The target is the photosystem II assembly factor lipoprotein Psb27 from Thermosynechococcus vestitus.

Target sequence: CANVPTGLTGNFREDTLALISSLREAIALPENDPNKKAAQAEARKKLNDFFALYRRDDSLRSLSSFMTMQTALNSLAGHYSSYPNRPLPEKLKARLEQEFKQVELALDREAKS

Starting minibinder sequence: SLNSSILYLIILYKTKKGWRLIVIGFLEDKGKKYEKAKILNFPFKPSDEQIKRESSAMKDLIEDYFENR

A model of the two together, with the target as the first chain:
Amino acid sequence: CANVPTGLTGNFREDTLALISSLREAIALPENDPNKKAAQAEARKKLNDFFALYRRDDSLRSLSSFMTMQTALNSLAGHYSSYPNRPLPEKLKARLEQEFKQVELALDREAKS
Amino acid sequence: SLNSSILYLIILYKTKKGWRLIVIGFLEDKGKKYEKAKILNFPFKPSDEQIKRESSAMKDLIEDYFENR
Repeated sequence: CANVPTGLTGNFREDTLALISSLREAIALPENDPNKKAAQAEARKKLNDFFALYRRDDSLRSLSSFMTMQTALNSLAGHYSSYPNRPLPEKLKARLEQEFKQVELALDREAKS
Repeated sequence: SLNSSILYLIILYKTKKGWRLIVIGFLEDKGKKYEKAKILNFPFKPSDEQIKRESSAMKDLIEDYFENR
């Protein structure tokens, strides 16, 4: 029986790519964009739902895509834990984008179709 | 640069619910001492590779904290 949160499919690849897309959108919006806060809130909700579904899934722990995605998401959560109202620093944005690219490459290697 | 003056302590230990990784940064600046910790919990024991990745990211967060004090 699946405990799949609304907004996720239960497919690890699809859910990971969708979360990356949401995070990229939120990060790319300028700080003064009227849509920025809504995009951030939506992305953070999806992040929390993603972790609720996948964090304890033992079958994923050896995947390079999941290991790298965990690091990216932990860094983002760690920033907001310390600074709930501050923009992401440019260094962190750059690290996140590098990690998102690594996740995408790893997912491609892991997908054999 | 602040990163050349920061000392780090990295601790991993088993808990009742899994494993805990703690990274503590220590900064001395103009005679004053500062410290900041970041903590992660894992349901399974992290590999050496994962500890290295997570510690690096946690150090970046600590450096950001010190730069904005």

All structures and binding effects described here are computational predictions, not experimental measurements.

Does D60E undermine what the starting binder already does well?

Result: No, it is predicted to keep pace. The binder's helix residue Asp60 forms salt bridges with target Lys91 and Arg95. The longer Glu60 rests against both but bridges only to Arg95. Keeping the negative charge may be enough here. The starting binder remains the parent sequence, the best so far and the base for the next design.

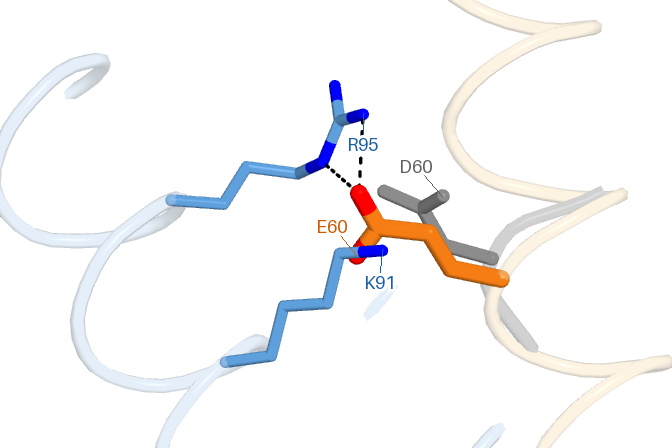
D60E beside target Lys91 and Arg95, with the old side chain gray, the new one orange and target residues blue. Dashes in these pictures mark polar contacts in a single prediction; the text counts only contacts that most of the models share.

How would you describe the impact of M58K on binding?

Result: Strongly negative, the prediction suggests. The binder's helix residue Met58 has no steady contact with the target, yet with lysine there the binder cannot be placed with confidence. The contacts do not explain this loss.

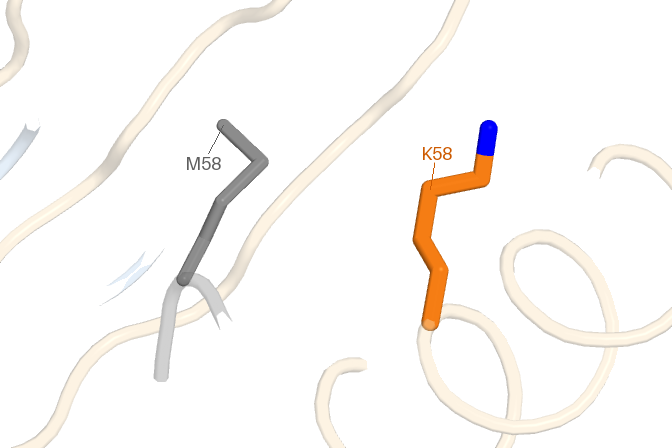
M58K, with the old binder laid onto the new pose.

Should E54Q be avoided?

Result: Yes, predicted binding drops sharply. Glu54, on the binder's helix, lies against target Thr71 and hydrogen-bonds to both Thr71 and Asn74. Glutamine has a similar shape, but no reliable binding arrangement emerges, which suggests that the negatively charged carboxylate matters.

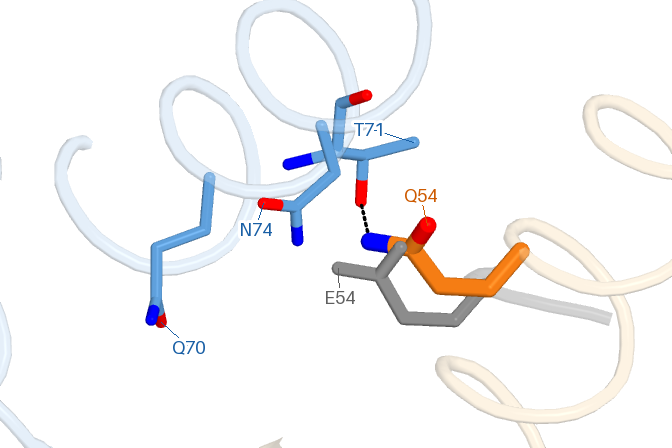
E54Q with target Gln70, Thr71 and Asn74.

Is the S56Q design expected to keep, gain or lose binding?

Result: It is expected to lose binding. The binder's helix residue Ser56 hydrogen-bonds to target Arg95, whereas Gln56 finds no lasting partner, perhaps because it is too long. The hydrogen bonds from binder Asn41 to target Arg55 and from binder Arg53 to target Thr68 also disappear.

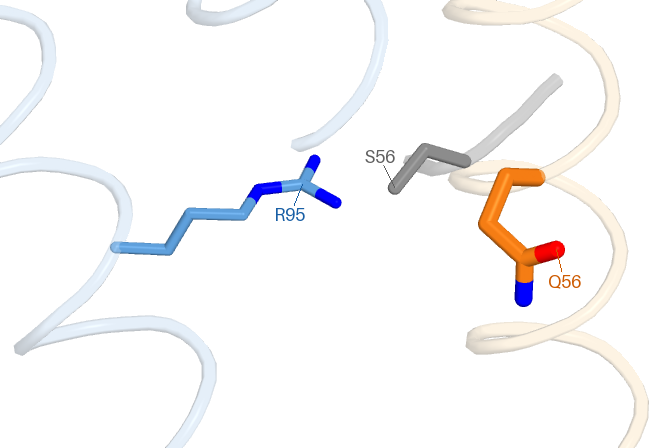
S56Q with target Arg95.

Is the P43Q design predicted to be the better binder here?

Result: No, it is predicted to be worse. The binder's loop residue Pro43 sits against target Arg56, while Gln43 only grazes Arg55 and Arg56. Binder Phe44 loses its contact with Arg56 too, so the rigid proline may help position this loop.

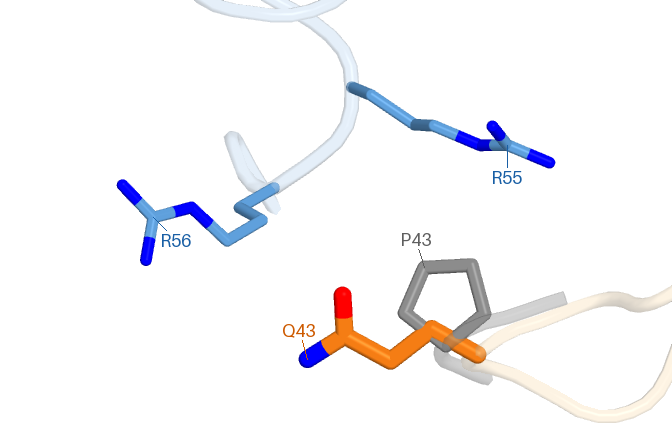
P43Q with target Arg55 and Arg56.

Does E54H undermine what the parent sequence does well?

Result: Yes, it severely undermines predicted binding. With histidine in place of the binder's Glu54, the complex becomes uncertain. A mostly neutral ring probably cannot reproduce the carboxylate's hydrogen bonds to target Thr71 and Asn74.

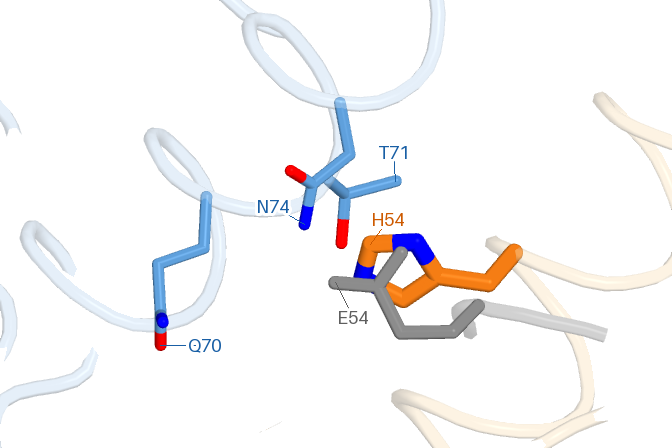
E54H with target Gln70, Thr71 and Asn74.

What impact do A57T and L61F together have on binding?

Result: A strongly negative one is predicted. On the binder's helix, Ala57 brushes target Thr71, Ser75 and Arg95, and Leu61 fits against target Gly78 and His79. The mutated binder sits differently, with Thr57 hydrogen-bonding to target Asn3 and Phe61 lacking a steady contact. Added bulk may spoil the original fit, but neither mutation can be blamed alone.

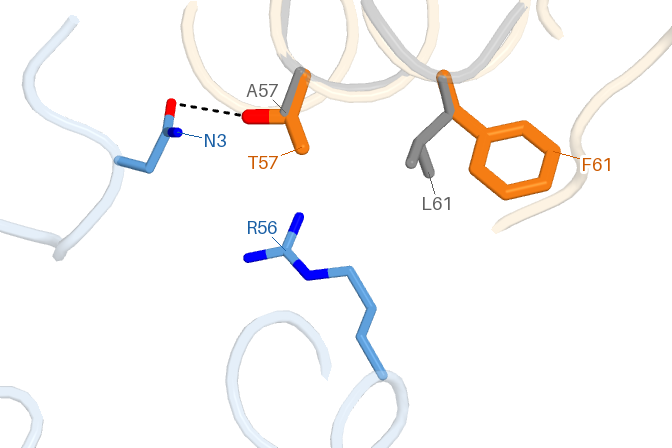
A57T and L61F with target Asn3 and Arg56, the old binder laid onto the new pose.

Should the combination of P43D and Q50W be avoided?

Result: Not necessarily; it is predicted to be neutral. In the binder's loop, Asp43 keeps proline's contact with target Arg56 and adds salt bridges to Arg55 and Arg56. On the helix, Gln50 touches target Met67, while the larger Trp50 also reaches target Phe66 and Gln70 and hydrogen-bonds to the Arg61 backbone. Losses may offset these gains: binder Asn41 releases target Arg55, and binder Phe44 leaves target Arg56 and Asp58. Neither mutation is kept.

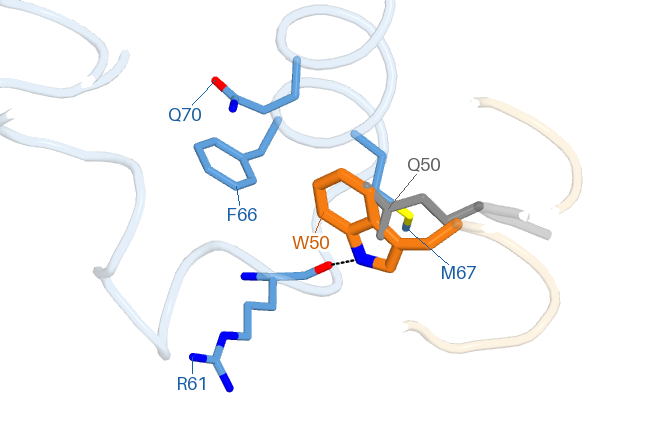
Q50W with target Arg61, Phe66, Met67 and Gln70.

Would you expect the design with S47W and E54S to keep, gain or lose binding?

Result: It is expected to lose a great deal. The binder's loop residue Ser47 only skims target Met67, whereas Glu54 bonds to target Thr71 and Asn74. With both replaced, no dependable placement is found. This fits the other Glu54 mutations, although the bulky tryptophan could contribute.

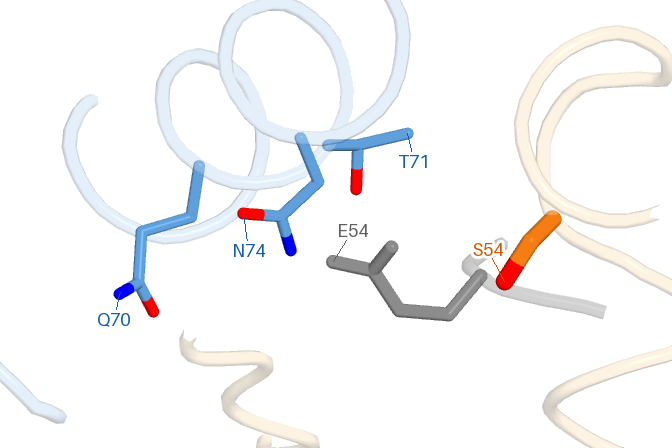
E54S with target Gln70, Thr71 and Asn74.

Is the design with K45W and R53V predicted to be the better binder?

Result: No, it is predicted to be far worse. The binder's loop residue Lys45 hydrogen-bonds through its backbone to target Arg61, and its helix residue Arg53 touches target Met67 and hydrogen-bonds to Thr68. The new design's position on the target is uncertain, and the two mutations' effects cannot be separated.

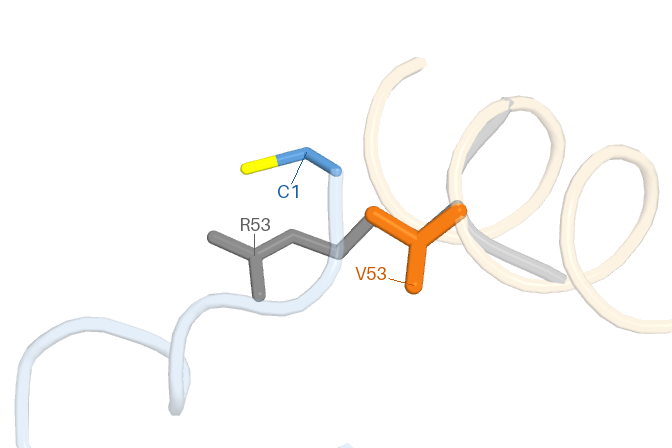
R53V with target Cys1, the old binder laid onto the new pose.

Does F44E undermine the strengths of the parent sequence?

Result: Yes, modelled binding weakens. The binder's loop residue Phe44 lies across target Arg56, Asp58 and Arg61. Glu44 gains a salt bridge with Arg61 but brings its negative charge close to Asp58. That repulsion and the loss of the broad aromatic surface probably outweigh the new bridge.

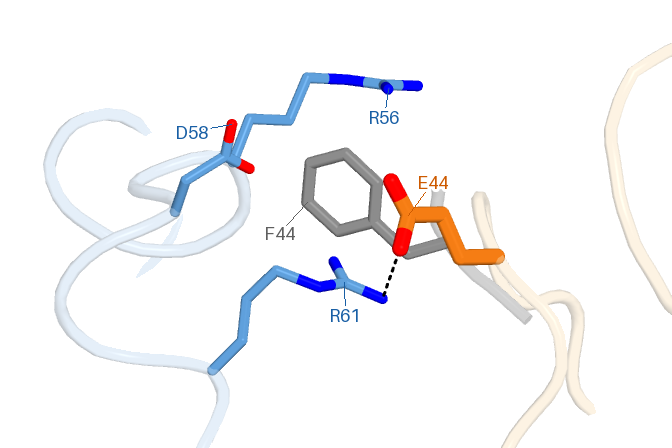
F44E with target Arg56, Asp58 and Arg61.

How would you describe the combined impact of E54V and L61T?

Result: Very negative, according to the prediction. Valine's side chain cannot make the hydrogen bonds that binder Glu54 forms with target Thr71 and Asn74, and threonine offers target Gly78 and His79 less nonpolar surface than binder Leu61. No convincing complex emerges, and either mutation could be responsible.

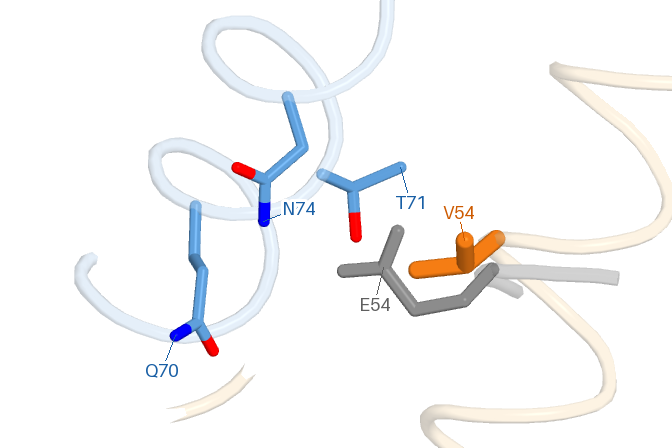
E54V with target Gln70, Thr71 and Asn74.

Should pairing Q50S with D60E be avoided?

Result: Yes, computed binding falls steeply. In the parent sequence, Gln50 leans on target Met67 and Asp60 pairs with target Lys91 and Arg95; the new design has no well-defined placement. Since D60E alone is about neutral, the likelier cause is the shorter side chain at binder position 50, alone or in combination with D60E.

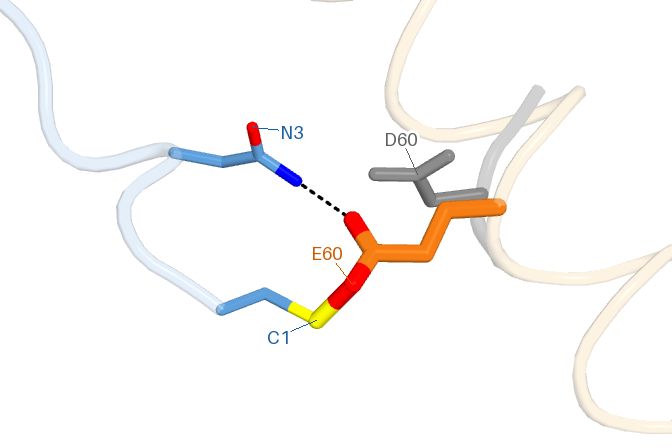
D60E with target Cys1 and Asn3, the old binder laid onto the new pose.

Could you tell me whether the N41Y design is expected to keep, gain or lose binding?

Result: It is expected to keep it. Asn41, on the binder's third strand, makes a backbone hydrogen bond to target Arg55, while Tyr41 has no persistent contact. A new hydrogen bond from binder Lys38 to target Ser81 may help compensate. The parent sequence is still the starting binder.

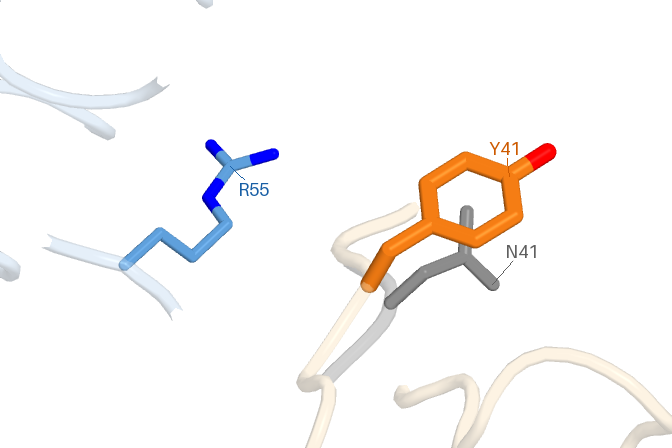
N41Y with target Arg55.

Is the E49K design predicted to be the better binder here?

Result: Yes, it is predicted to be slightly better. Glutamate and lysine at this binder helix position both touch target Met67, and binder Arg53 gains a contact with target Thr71. The contacts show no clear role for the reversed charge. E49K joins the parent sequence.

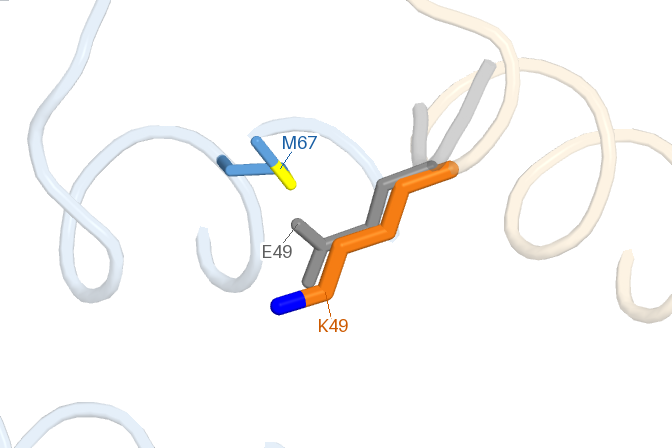
E49K with target Met67.

Do K38F and R53L undermine what the parent sequence does well?

Result: No, they build on it, and predicted binding improves. On the binder's third strand, Lys38 hydrogen-bonds to target Ser82 and the Gly78 backbone. Phe38 instead rests on Gly78, where the lack of a side chain may leave room for a ring, and binder Lys36 takes over the bond to Ser82. On the helix, Leu53 keeps arginine's contact with the nonpolar target Met67 but gives up Thr68 and Thr71. Hydrophobic packing may explain the gain, though neither mutation is tested alone. Both are carried forward.

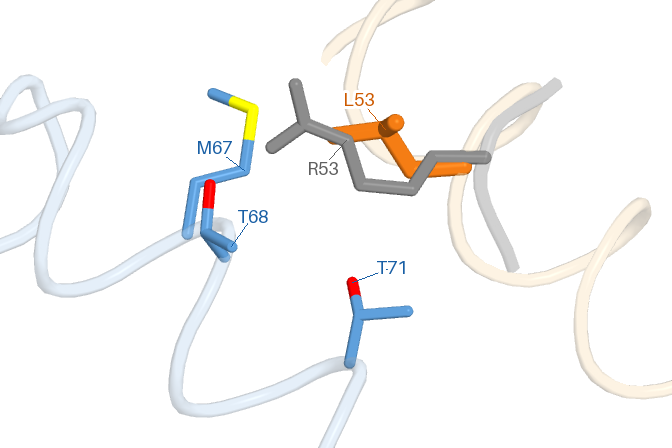
R53L with target Met67, Thr68 and Thr71.

What is the impact of M58K on a parent sequence carrying K38F, E49K and R53L?

Result: Positive, the prediction suggests. Binder Met58 makes only glancing contact with target Asn74 and Ser75. Lys58 lies along both and hydrogen-bonds to Ser75 and the Thr71 backbone, its amino group apparently suiting this polar patch. Nearby, binder Gln50 switches its hydrogen bonding from target Gln70 to Thr71 and the Met67 backbone, while binder Glu54 and Ser56 lose their respective bonds to target Thr71 and Arg95. The same mutation fares very badly in the starting binder, so its value appears to depend on the surrounding sequence. M58K is kept.

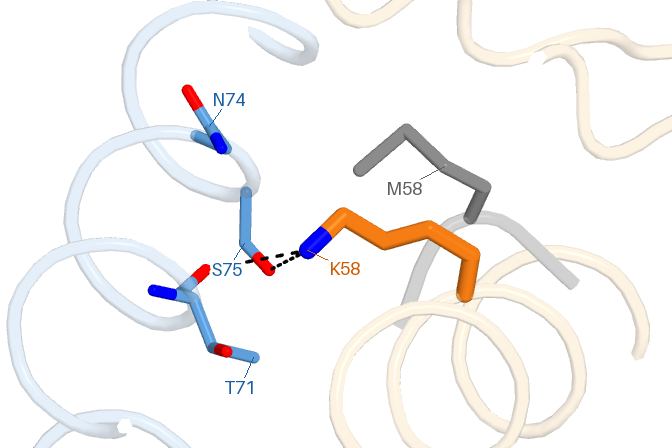
M58K with target Thr71, Asn74 and Ser75.

Should K58R be avoided?

Result: Yes, predicted binding drops greatly. Binder Arg58 retains the positive charge, the contacts with target Asn74 and Ser75, and the hydrogen bond to Ser75, but loses lysine's bond to the Thr71 backbone. Binder Gln50 also returns to target Gln70, giving up its bonds to Met67 and Thr71. Arginine's broader tip may fit this network poorly. Lys58 stays.

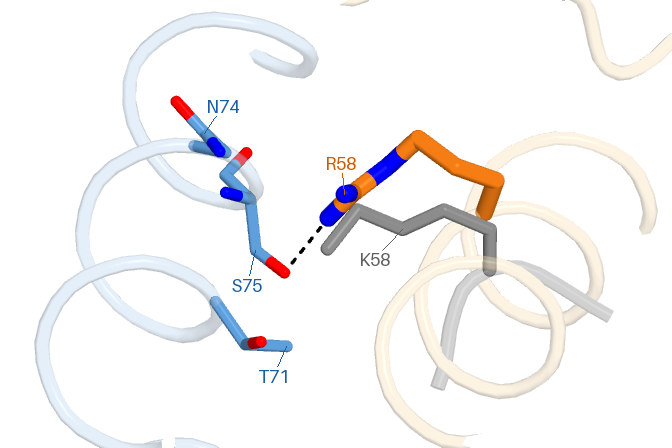
K58R with target Thr71, Asn74 and Ser75.

Which design is best overall?

The design carrying K38F, E49K, R53L and M58K leads, and is predicted to bind far better than the starting binder, with a confidently modelled interface.

Final sequence: SLNSSILYLIILYKTKKGWRLIVIGFLEDKGKKYEKAFILNFPFKPSDKQIKLESSAKKDLIEDYFENR

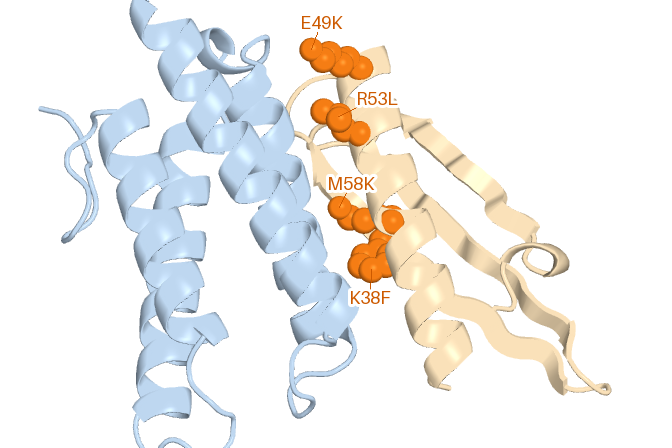
The final complex, with the target pale blue, the binder pale orange and the side chains of K38F, E49K, R53L and M58K as orange spheres.

What does this target want from a binder?

The predictions favor a binder helix that matches the target's chemistry patch by patch. Lys49, Gln50 and Leu53 gather around target Met67. Glu54 and Lys58 supply hydrogen bonds to the polar stretch of target Thr71, Asn74 and Ser75, although Lys58 is seen to help only with K38F, E49K and R53L present. An acidic residue at binder position 60 meets target Lys91 and Arg95, with binder Leu61 and Tyr65 packing nearby. Outside the helix, the favored binder sets Phe38 against target Gly78, and its Pro43 and Phe44 loop against the target's Arg55 to Arg61 region.

The predictions argue against replacing binder Glu54, even with glutamine, and against arginine at binder position 58, glutamine at 43 or 56, and glutamate at 44, next to target Asp58. Shortening binder Gln50 or replacing Leu61 also looks risky, though that evidence comes only from paired mutations.